# Ranking nanobody variants against toxin RelG

The target is toxin RelG from Actinomycetota, possibly a single domain of it.

Target sequence: MGYTVRFTSTARRDLHKLPPRVLSAVIEFAFGDLAHEPHRVGKPLRRELTGLYSARRGPYRLLYRIDQGRSLVLIQRVDQIASR

Starting nanobody, numbered sequentially along the chain: ELQLVESGGGLVQAGGSLTVSCAASGFTIRNYIMHWSRQAPGKERELVATILTDGDPLYADTVKGRFTISRDNAKNTLYLQMNSLKPEDTAMYYCARLDPGRGAKYYWGQGTQVTVSG

Co-folded model of the target and the binder:
Amino acid sequence: MGYTVRFTSTARRDLHKLPPRVLSAVIEFAFGDLAHEPHRVGKPLRRELTGLYSARRGPYRLLYRIDQGRSLVLIQRVDQIASR
Amino acid sequence: ELQLVESGGGLVQAGGSLTVSCAASGFTIRNYIMHWSRQAPGKERELVATILTDGDPLYADTVKGRFTISRDNAKNTLYLQMNSLKPEDTAMYYCARLDPGRGAKYYWGQGTQVTVSG
Repeated sequence: MGYTVRFTSTARRDLHKLPPRVLSAVIEFAFGDLAHEPHRVGKPLRRELTGLYSARRGPYRLLYRIDQGRSLVLIQRVDQIASR
Repeated sequence: ELQLVESGGGLVQAGGSLTVSCAASGFTIRNYIMHWSRQAPGKERELVATILTDGDPLYADTVKGRFTISRDNAKNTLYLQMNSLKPEDTAMYYCARLDPGRGAKYYWGQGTQVTVSG
């Protein structure tokens, strides 16, 4: 039983800037391993960002929140990391 | 049984338009994330557009503004309207269903050829 994954409006705007390979990788991760094991695949952030998680995979990083009571992962940002 | 059958491909001149379709059976298209991907000769398959379960589309930057993904839930059919076609868009176009969960998996259709001459 996995989590429902949703994107905020800000995260959706981030997605529209991505080249095809990065967008494909983000979708595969978000609706694959992230949806299945959101606590394992990312790291919890601290201080003013407490409650958020960060997951880095190759050319991108996701910032997301987990609502365990609703089995929901809400992706807040998708950052493309400088690539070759 | 689960099937994805693409159709509507063909030969079109640069600057032209074409709509390809994907008829789905064995599952309800509304409940899944659906993709259009393409593969040109000698290249890897690449994502073109995706439609999320809530109906929101996402586009690769290479086709944004020219292509429109949509679905007709009553006909259980996915569409890709392609405008302002370029020779670089020549490829086999595939419909895919993304199965969520661990190690996301795809069910692929057989593809429909789009050839843009110009």

Every structure and every effect on binding described here is a computed prediction, not a measurement.

## Leu58Trp

Leu58Trp, in the nanobody's CDR2 loop: good idea or bad idea for binding?

Result: Bad idea; predicted binding drops sharply. Leu58 rests against Leu15 and His16 on a target helix, and with tryptophan there the nanobody has no reliable placement on RelG. The indole ring is probably too large for the space. The starting sequence remains the working design.

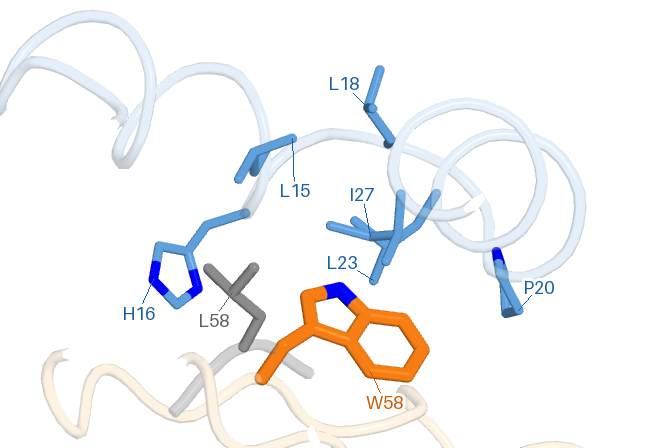
Leu58Trp, with the old side chain in gray, the new one in orange, and target residues including Leu15, His16 and Ile27 in blue. Each close-up shows one of several predicted models, with close polar atoms joined by dashes; a bond that most other predictions lack is treated as absent in the text.

## Arg102Lys

Is the interaction with the target likely to be reinforced by Arg102Lys, in CDR3?

Result: No, it is predicted to be undermined. Arginine only brushes the target's Asp33 and His36, and lysine is just as loosely placed beside Asp33 and Glu37. Elsewhere, the nanobody's Leu58 loses target His16, and its Asp61 loses both packing and a backbone hydrogen bond with target Leu18. Since the charge is unchanged, the cost may come from a shift in how the nanobody sits. Arg102 stays.

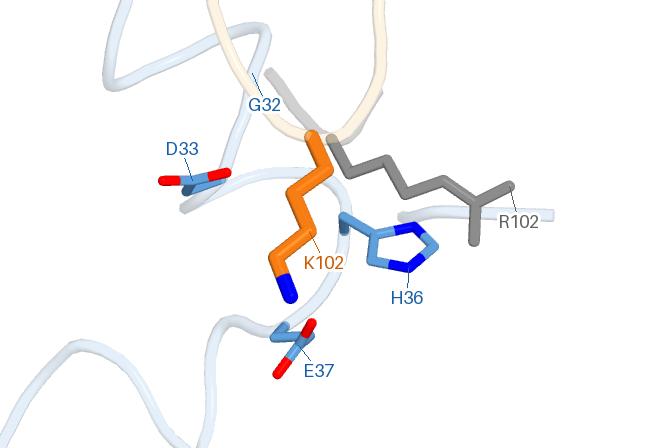
Arg102Lys beside the target's Asp33, His36 and Glu37.

## Pro100Ser

What does Pro100Ser, in CDR3, do to binding?

Result: It greatly strengthens predicted binding. Proline lies against the target's Phe31, and serine keeps that contact while adding a hydrogen bond to the Phe31 backbone. Proline cannot donate a hydrogen bond, so this is a plausible source of the gain. The nanobody's Leu58 also trades target His16 for Ile27, and its Asp61 reaches target Lys17. Ser100 joins the working design.

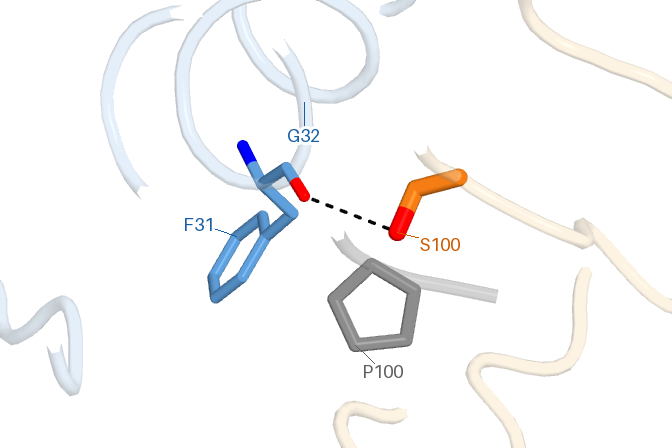
Pro100Ser with the target's Phe31 and Gly32.

## Arg102Tyr

Does Arg102Tyr rate as positive, negative or null for affinity?

Result: Strongly negative, by prediction. Where arginine grazes the target's Asp33, tyrosine settles against Asp33, His36 and Glu37 and hydrogen bonds to Glu37. The nanobody also gains contacts with target His16 and Phe31, while losing the one between its Asp61 and target Lys17. These richer contacts do not explain the drop, though removing a positive charge near acidic residues may contribute. The working design keeps arginine.

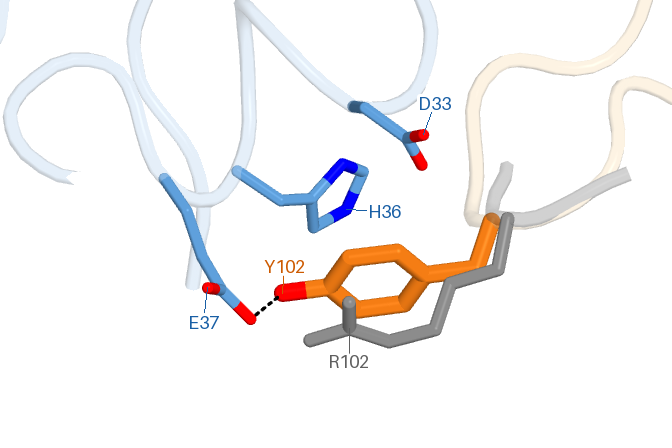
Arg102Tyr with the target's Asp33, His36 and Glu37.

## Thr50Met

Is Thr50Met, in CDR2, a good idea or a bad one?

Result: A bad one; modelled binding falls a long way. Both side chains touch the target's Ile27, but with methionine the nanobody's His35 loses Ile27, its Glu46 loses Pro20 and its Asp61 loses Lys17. New hydrogen bonds to target His16 and Asp33 do not make up the difference. The longer side chain may push neighboring parts of the interface out of position. Thr50 stays.

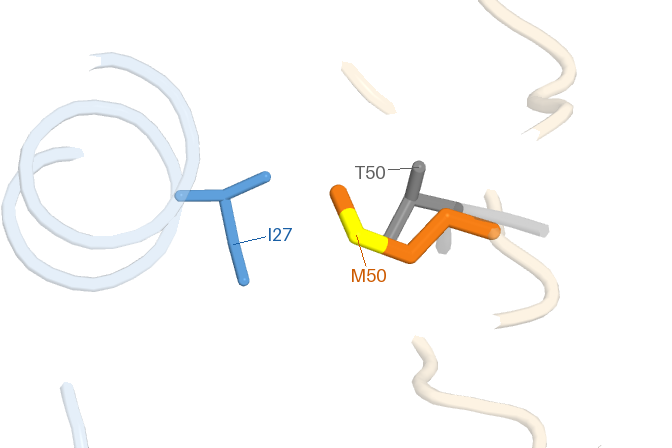
Thr50Met next to the target's Ile27.

## Tyr106Arg

Is Tyr106Arg, in CDR3, likely to reinforce the interaction?

Result: No, it is expected to undermine it severely. Tyr106 lies along the target's Glu28 and hydrogen bonds to it. Arginine looks like a natural partner for glutamate, yet the variant yields no trustworthy complex. An opposite charge apparently cannot replace the fit of a flat ring tipped with a hydroxyl. Tyr106 is retained.

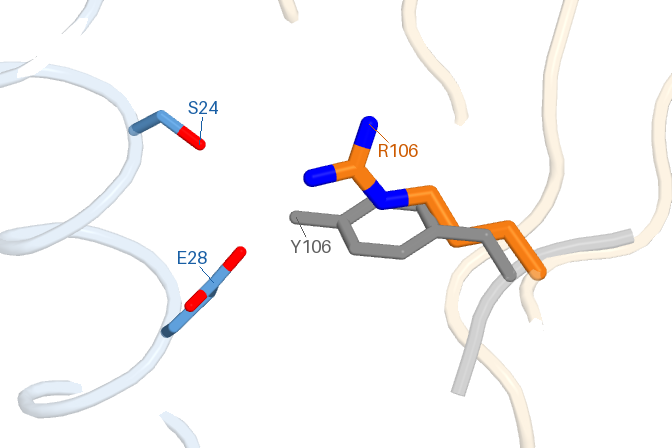
Tyr106Arg laid onto the earlier design's pose, near the target's Ser24 and Glu28.

## Ala104Leu

What happens to binding with Ala104Leu, also in CDR3?

Result: Predicted binding weakens greatly. Alanine and leucine both contact the target's Glu28, so the extra bulk finds no new partner. Meanwhile, the hydrogen bond from nanobody Ser100 to the backbone of target Phe31 disappears. A likely reading is that the loop has to shift to accommodate leucine. Ala104 stays.

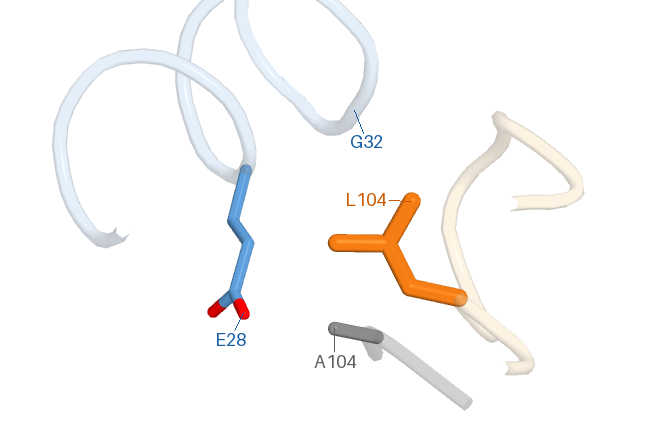
Ala104Leu with the target's Glu28 and Gly32.

## Arg30Ser

Is Arg30Ser, in CDR1, positive, negative or null for affinity?

Result: Null, most likely; predicted binding holds about steady. Neither arginine nor serine makes a lasting contact with RelG, which is probably why such a large change in size and charge matters so little. The mutation is not carried forward.

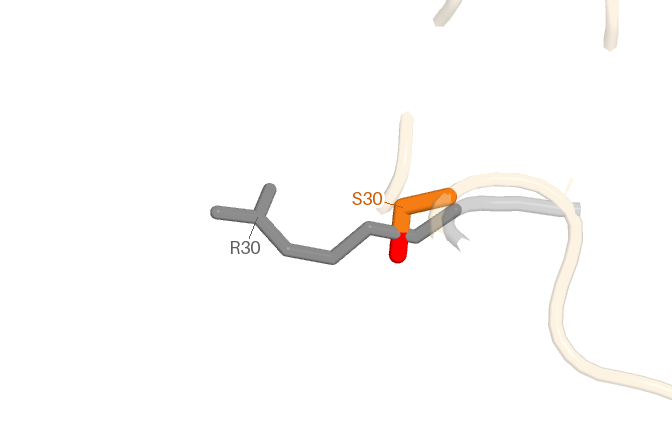
Arg30Ser, with no target residue close enough to be drawn.

## Ile33Glu

Ile33Glu, in CDR1: good idea or bad idea?

Result: Bad idea; computed binding drops. Ile33 sits against the ring of the target's Phe31. With glutamate, the nanobody adopts a different pose, in which the new residue touches target Thr8 and Ser9 and hydrogen bonds to Ser9 and Thr10. A carboxylate is presumably ill suited to the nonpolar face of a phenylalanine and finds polar partners instead. The working design keeps Ile33.

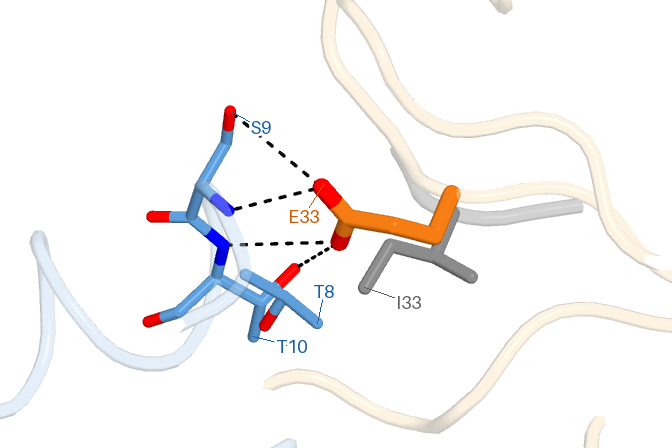
Ile33Glu near the target's Thr8, Ser9 and Thr10, with the old binder laid onto the new pose.

## Tyr106Gln

Is the hold on RelG likely to be reinforced by Tyr106Gln?

Result: No, the prediction is much weaker binding. Glutamine could in principle hydrogen bond to the target's Glu28 as tyrosine does, but no dependable binding arrangement emerges. Together with the arginine variant, this suggests that a hydrogen bond donor on a flexible chain is not enough. Tyrosine stays.

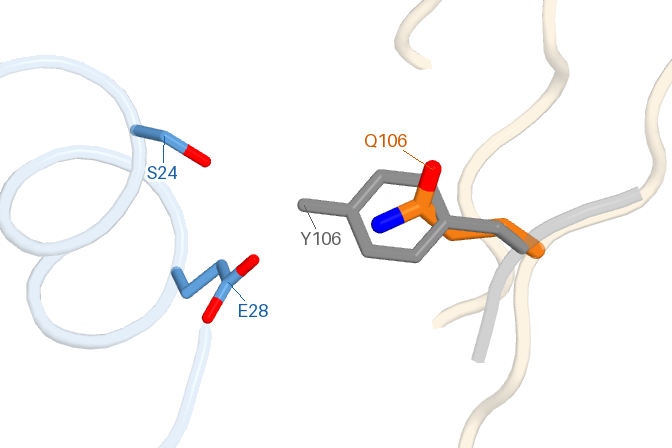
Tyr106Gln laid onto the earlier design's pose, beside the target's Ser24 and Glu28.

## Leu58Trp alongside Ser100

What does Leu58Trp do to binding now that the working design carries Ser100?

Result: It weakens predicted binding drastically. In this background Leu58 nestles against the target's Leu15 and Ile27, and tryptophan again leaves the complex without a credible structure. The change in CDR3 does not rescue it, consistent with a local limit on size. Leu58 remains.

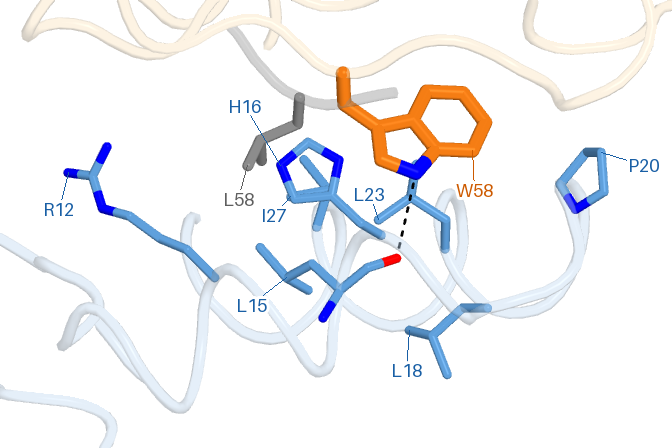
Leu58Trp among target residues including Leu15, Leu23 and Ile27.

## Ile33Met

How does Ile33Met rate for affinity: positive, negative or null?

Result: Negative, and by a wide predicted margin. Methionine still touches the target's Phe31. However, nanobody Ser100 loses its hydrogen bond to the Phe31 backbone, and neighboring Gly101 bonds there instead. Being hydrophobic seems insufficient at position 33, where isoleucine's compact, branched shape may help seat Phe31 against CDR3. Ile33 stays.

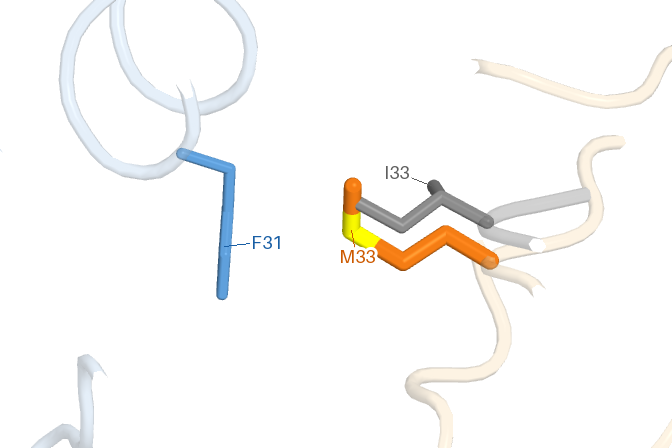
Ile33Met beside the target's Phe31.

## Asp56Val

Is Asp56Val, in CDR2, a good idea or a bad idea for binding?

Result: Good idea; predicted affinity rises. Aspartate leans on the target's Arg12 and forms a salt bridge with it, whereas valine makes only glancing contact. The contacts do not explain the improvement. One possibility is that the salt bridge returns less than it costs to strip water from the charged groups. Val56 joins Ser100 in the working design.

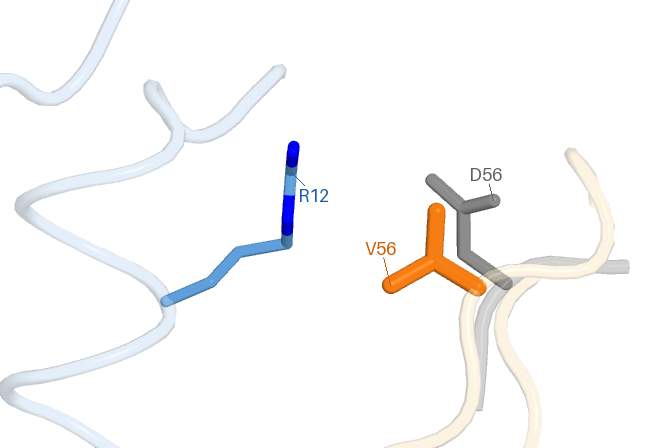
Asp56Val next to the target's Arg12.

## Tyr106Asn

Is Tyr106Asn likely to reinforce the interaction with the target?

Result: No, it is predicted to undermine it badly. As with arginine and glutamine, the nanobody cannot be placed on RelG with any certainty. Asparagine is short and has no ring, so it probably cannot reproduce the way tyrosine both covers target Glu28 and bonds to it. The working design is unchanged.

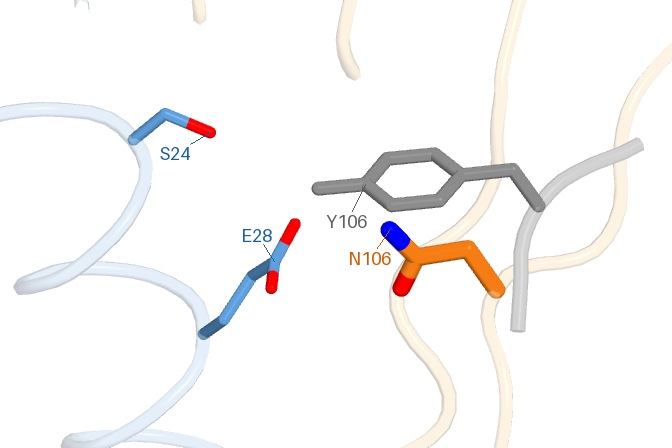
Tyr106Asn with the target's Ser24 and Glu28.

## Tyr59Ser

What does Tyr59Ser, in CDR2, do to binding?

Result: It strengthens modelled binding. Tyrosine simply rests on the target's His16, while serine hydrogen bonds to it through both backbone and side chain. The smaller residue may let the histidine approach these polar groups. Target Ile27 also changes partners, leaving the nanobody's His35 and Thr50 for its Ile33. Ser59 is carried forward with Val56 and Ser100.

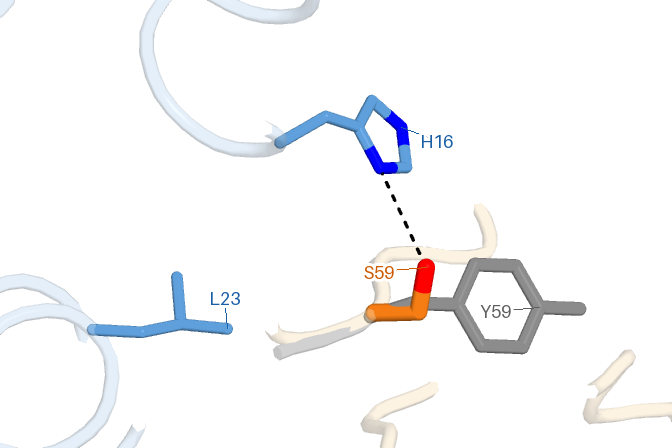
Tyr59Ser with the target's His16 and Leu23.

## Leu52Trp

Would you rate Leu52Trp, in CDR2, as positive, negative or null for affinity?

Result: Heavily negative, as computed. Leu52 fits against the target's Phe7, on a strand, and Phe31, on a helix. Another aromatic ring might seem at home there, but the variant has no convincing docked structure. The space by the phenylalanines probably suits leucine and little that is larger. Leu52 stays.

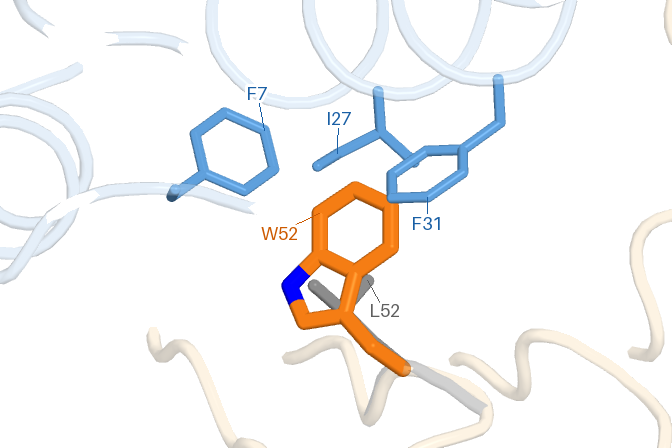
Leu52Trp laid onto the earlier design's pose, near the target's Phe7, Ile27 and Phe31.

## Leu52Arg

And Leu52Arg: good idea or bad idea?

Result: Bad idea; expected binding falls steeply. Again there is no reliable complex to inspect. Arginine is more flexible than tryptophan, but it is longer than leucine and would bring a charge into the greasy patch formed by target Phe7 and Phe31. Either feature could be responsible. The working design keeps leucine.

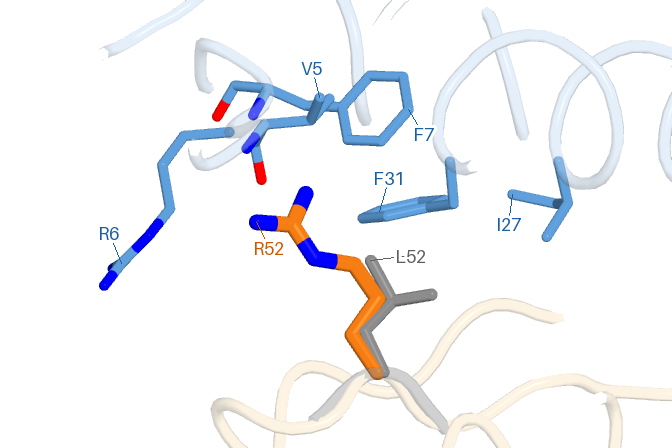
Leu52Arg laid onto the earlier design's pose, near target residues including Arg6, Phe7 and Phe31.

## Ile33Asn

Is the interaction likely to be reinforced by Ile33Asn?

Result: No, predicted binding is far weaker. Ile33 now touches both Ile27 and Phe31 on the target, and asparagine retains only Phe31. Nanobody Ser59 also loses its hydrogen bonds to target His16, and new bonds from CDR3 to target Phe31 and His36 do not compensate. Like glutamate and methionine, asparagine suggests that this site needs both isoleucine's shape and its nonpolar character. Ile33 stays.

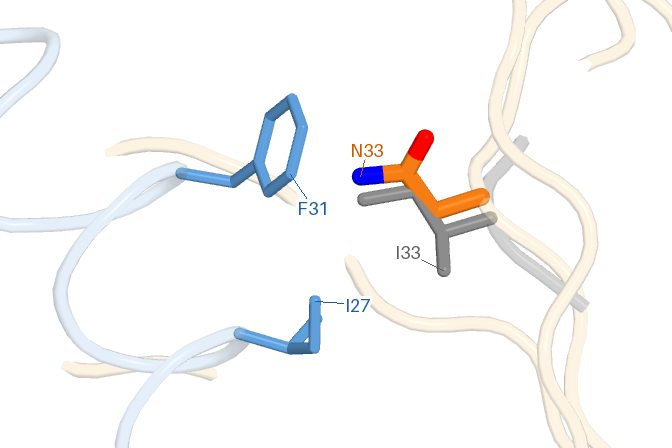
Ile33Asn with the target's Ile27 and Phe31.

## Asp56Val, Tyr59Ser and Pro100Ser together

The top-ranked variant carries Asp56Val, Tyr59Ser and Pro100Ser. Its predicted binding is far better than that of the starting nanobody, and its interface is modelled with confidence.

Final sequence: ELQLVESGGGLVQAGGSLTVSCAASGFTIRNYIMHWSRQAPGKERELVATILTDGVPLSADTVKGRFTISRDNAKNTLYLQMNSLKPEDTAMYYCARLDSGRGAKYYWGQGTQVTVSG

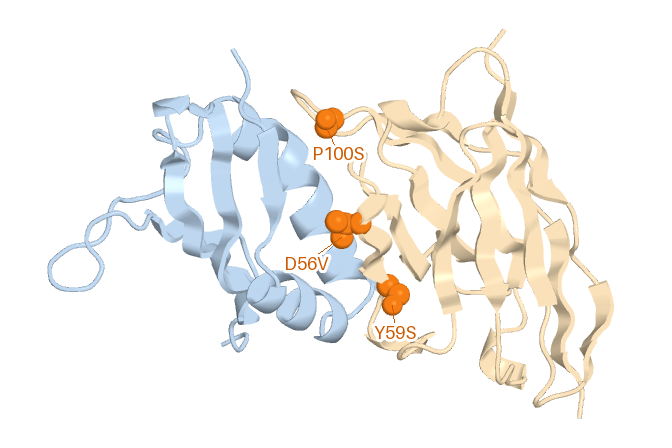
The whole final complex, with the target in pale blue, the nanobody in pale orange, and the side chains of Val56, Ser59 and Ser100 as orange spheres.

## What RelG wants from a binder

The predictions favor medium-sized, branched hydrophobic side chains against RelG's nonpolar surface. Nanobody Ile33 meets target Ile27 and Phe31, Leu52 meets Phe7 and Phe31, and Leu58 meets Leu15 and His16. In CDR3, they favor tyrosine at 106 and a small residue at 104, both against target Glu28.

They also favor small hydrogen-bonding residues at 59 and 100, where serines engage the target's His16 and the backbone of its Phe31. Valine is preferred to aspartate at 56, even beside target Arg12.

Other contacts extend the modelled interface, although no variant tests them. The nanobody's Glu44 and Asp54 form salt bridges with target Arg21 and Arg6, respectively. Its Leu47 covers target Leu23 and Ser24, while its Glu46 and Ala60 to Thr62 line the target's stretch from Lys17 to Pro20.

The predictions argue against extra bulk at nanobody positions 50, 52, 58 and 104, charged or polar groups in the hydrophobic patch, methionine at 33, flexible polar substitutes for Tyr106, and lysine or tyrosine in place of Arg102. On this target, preserving a close fit appears to matter more than adding contacts or pairing charges.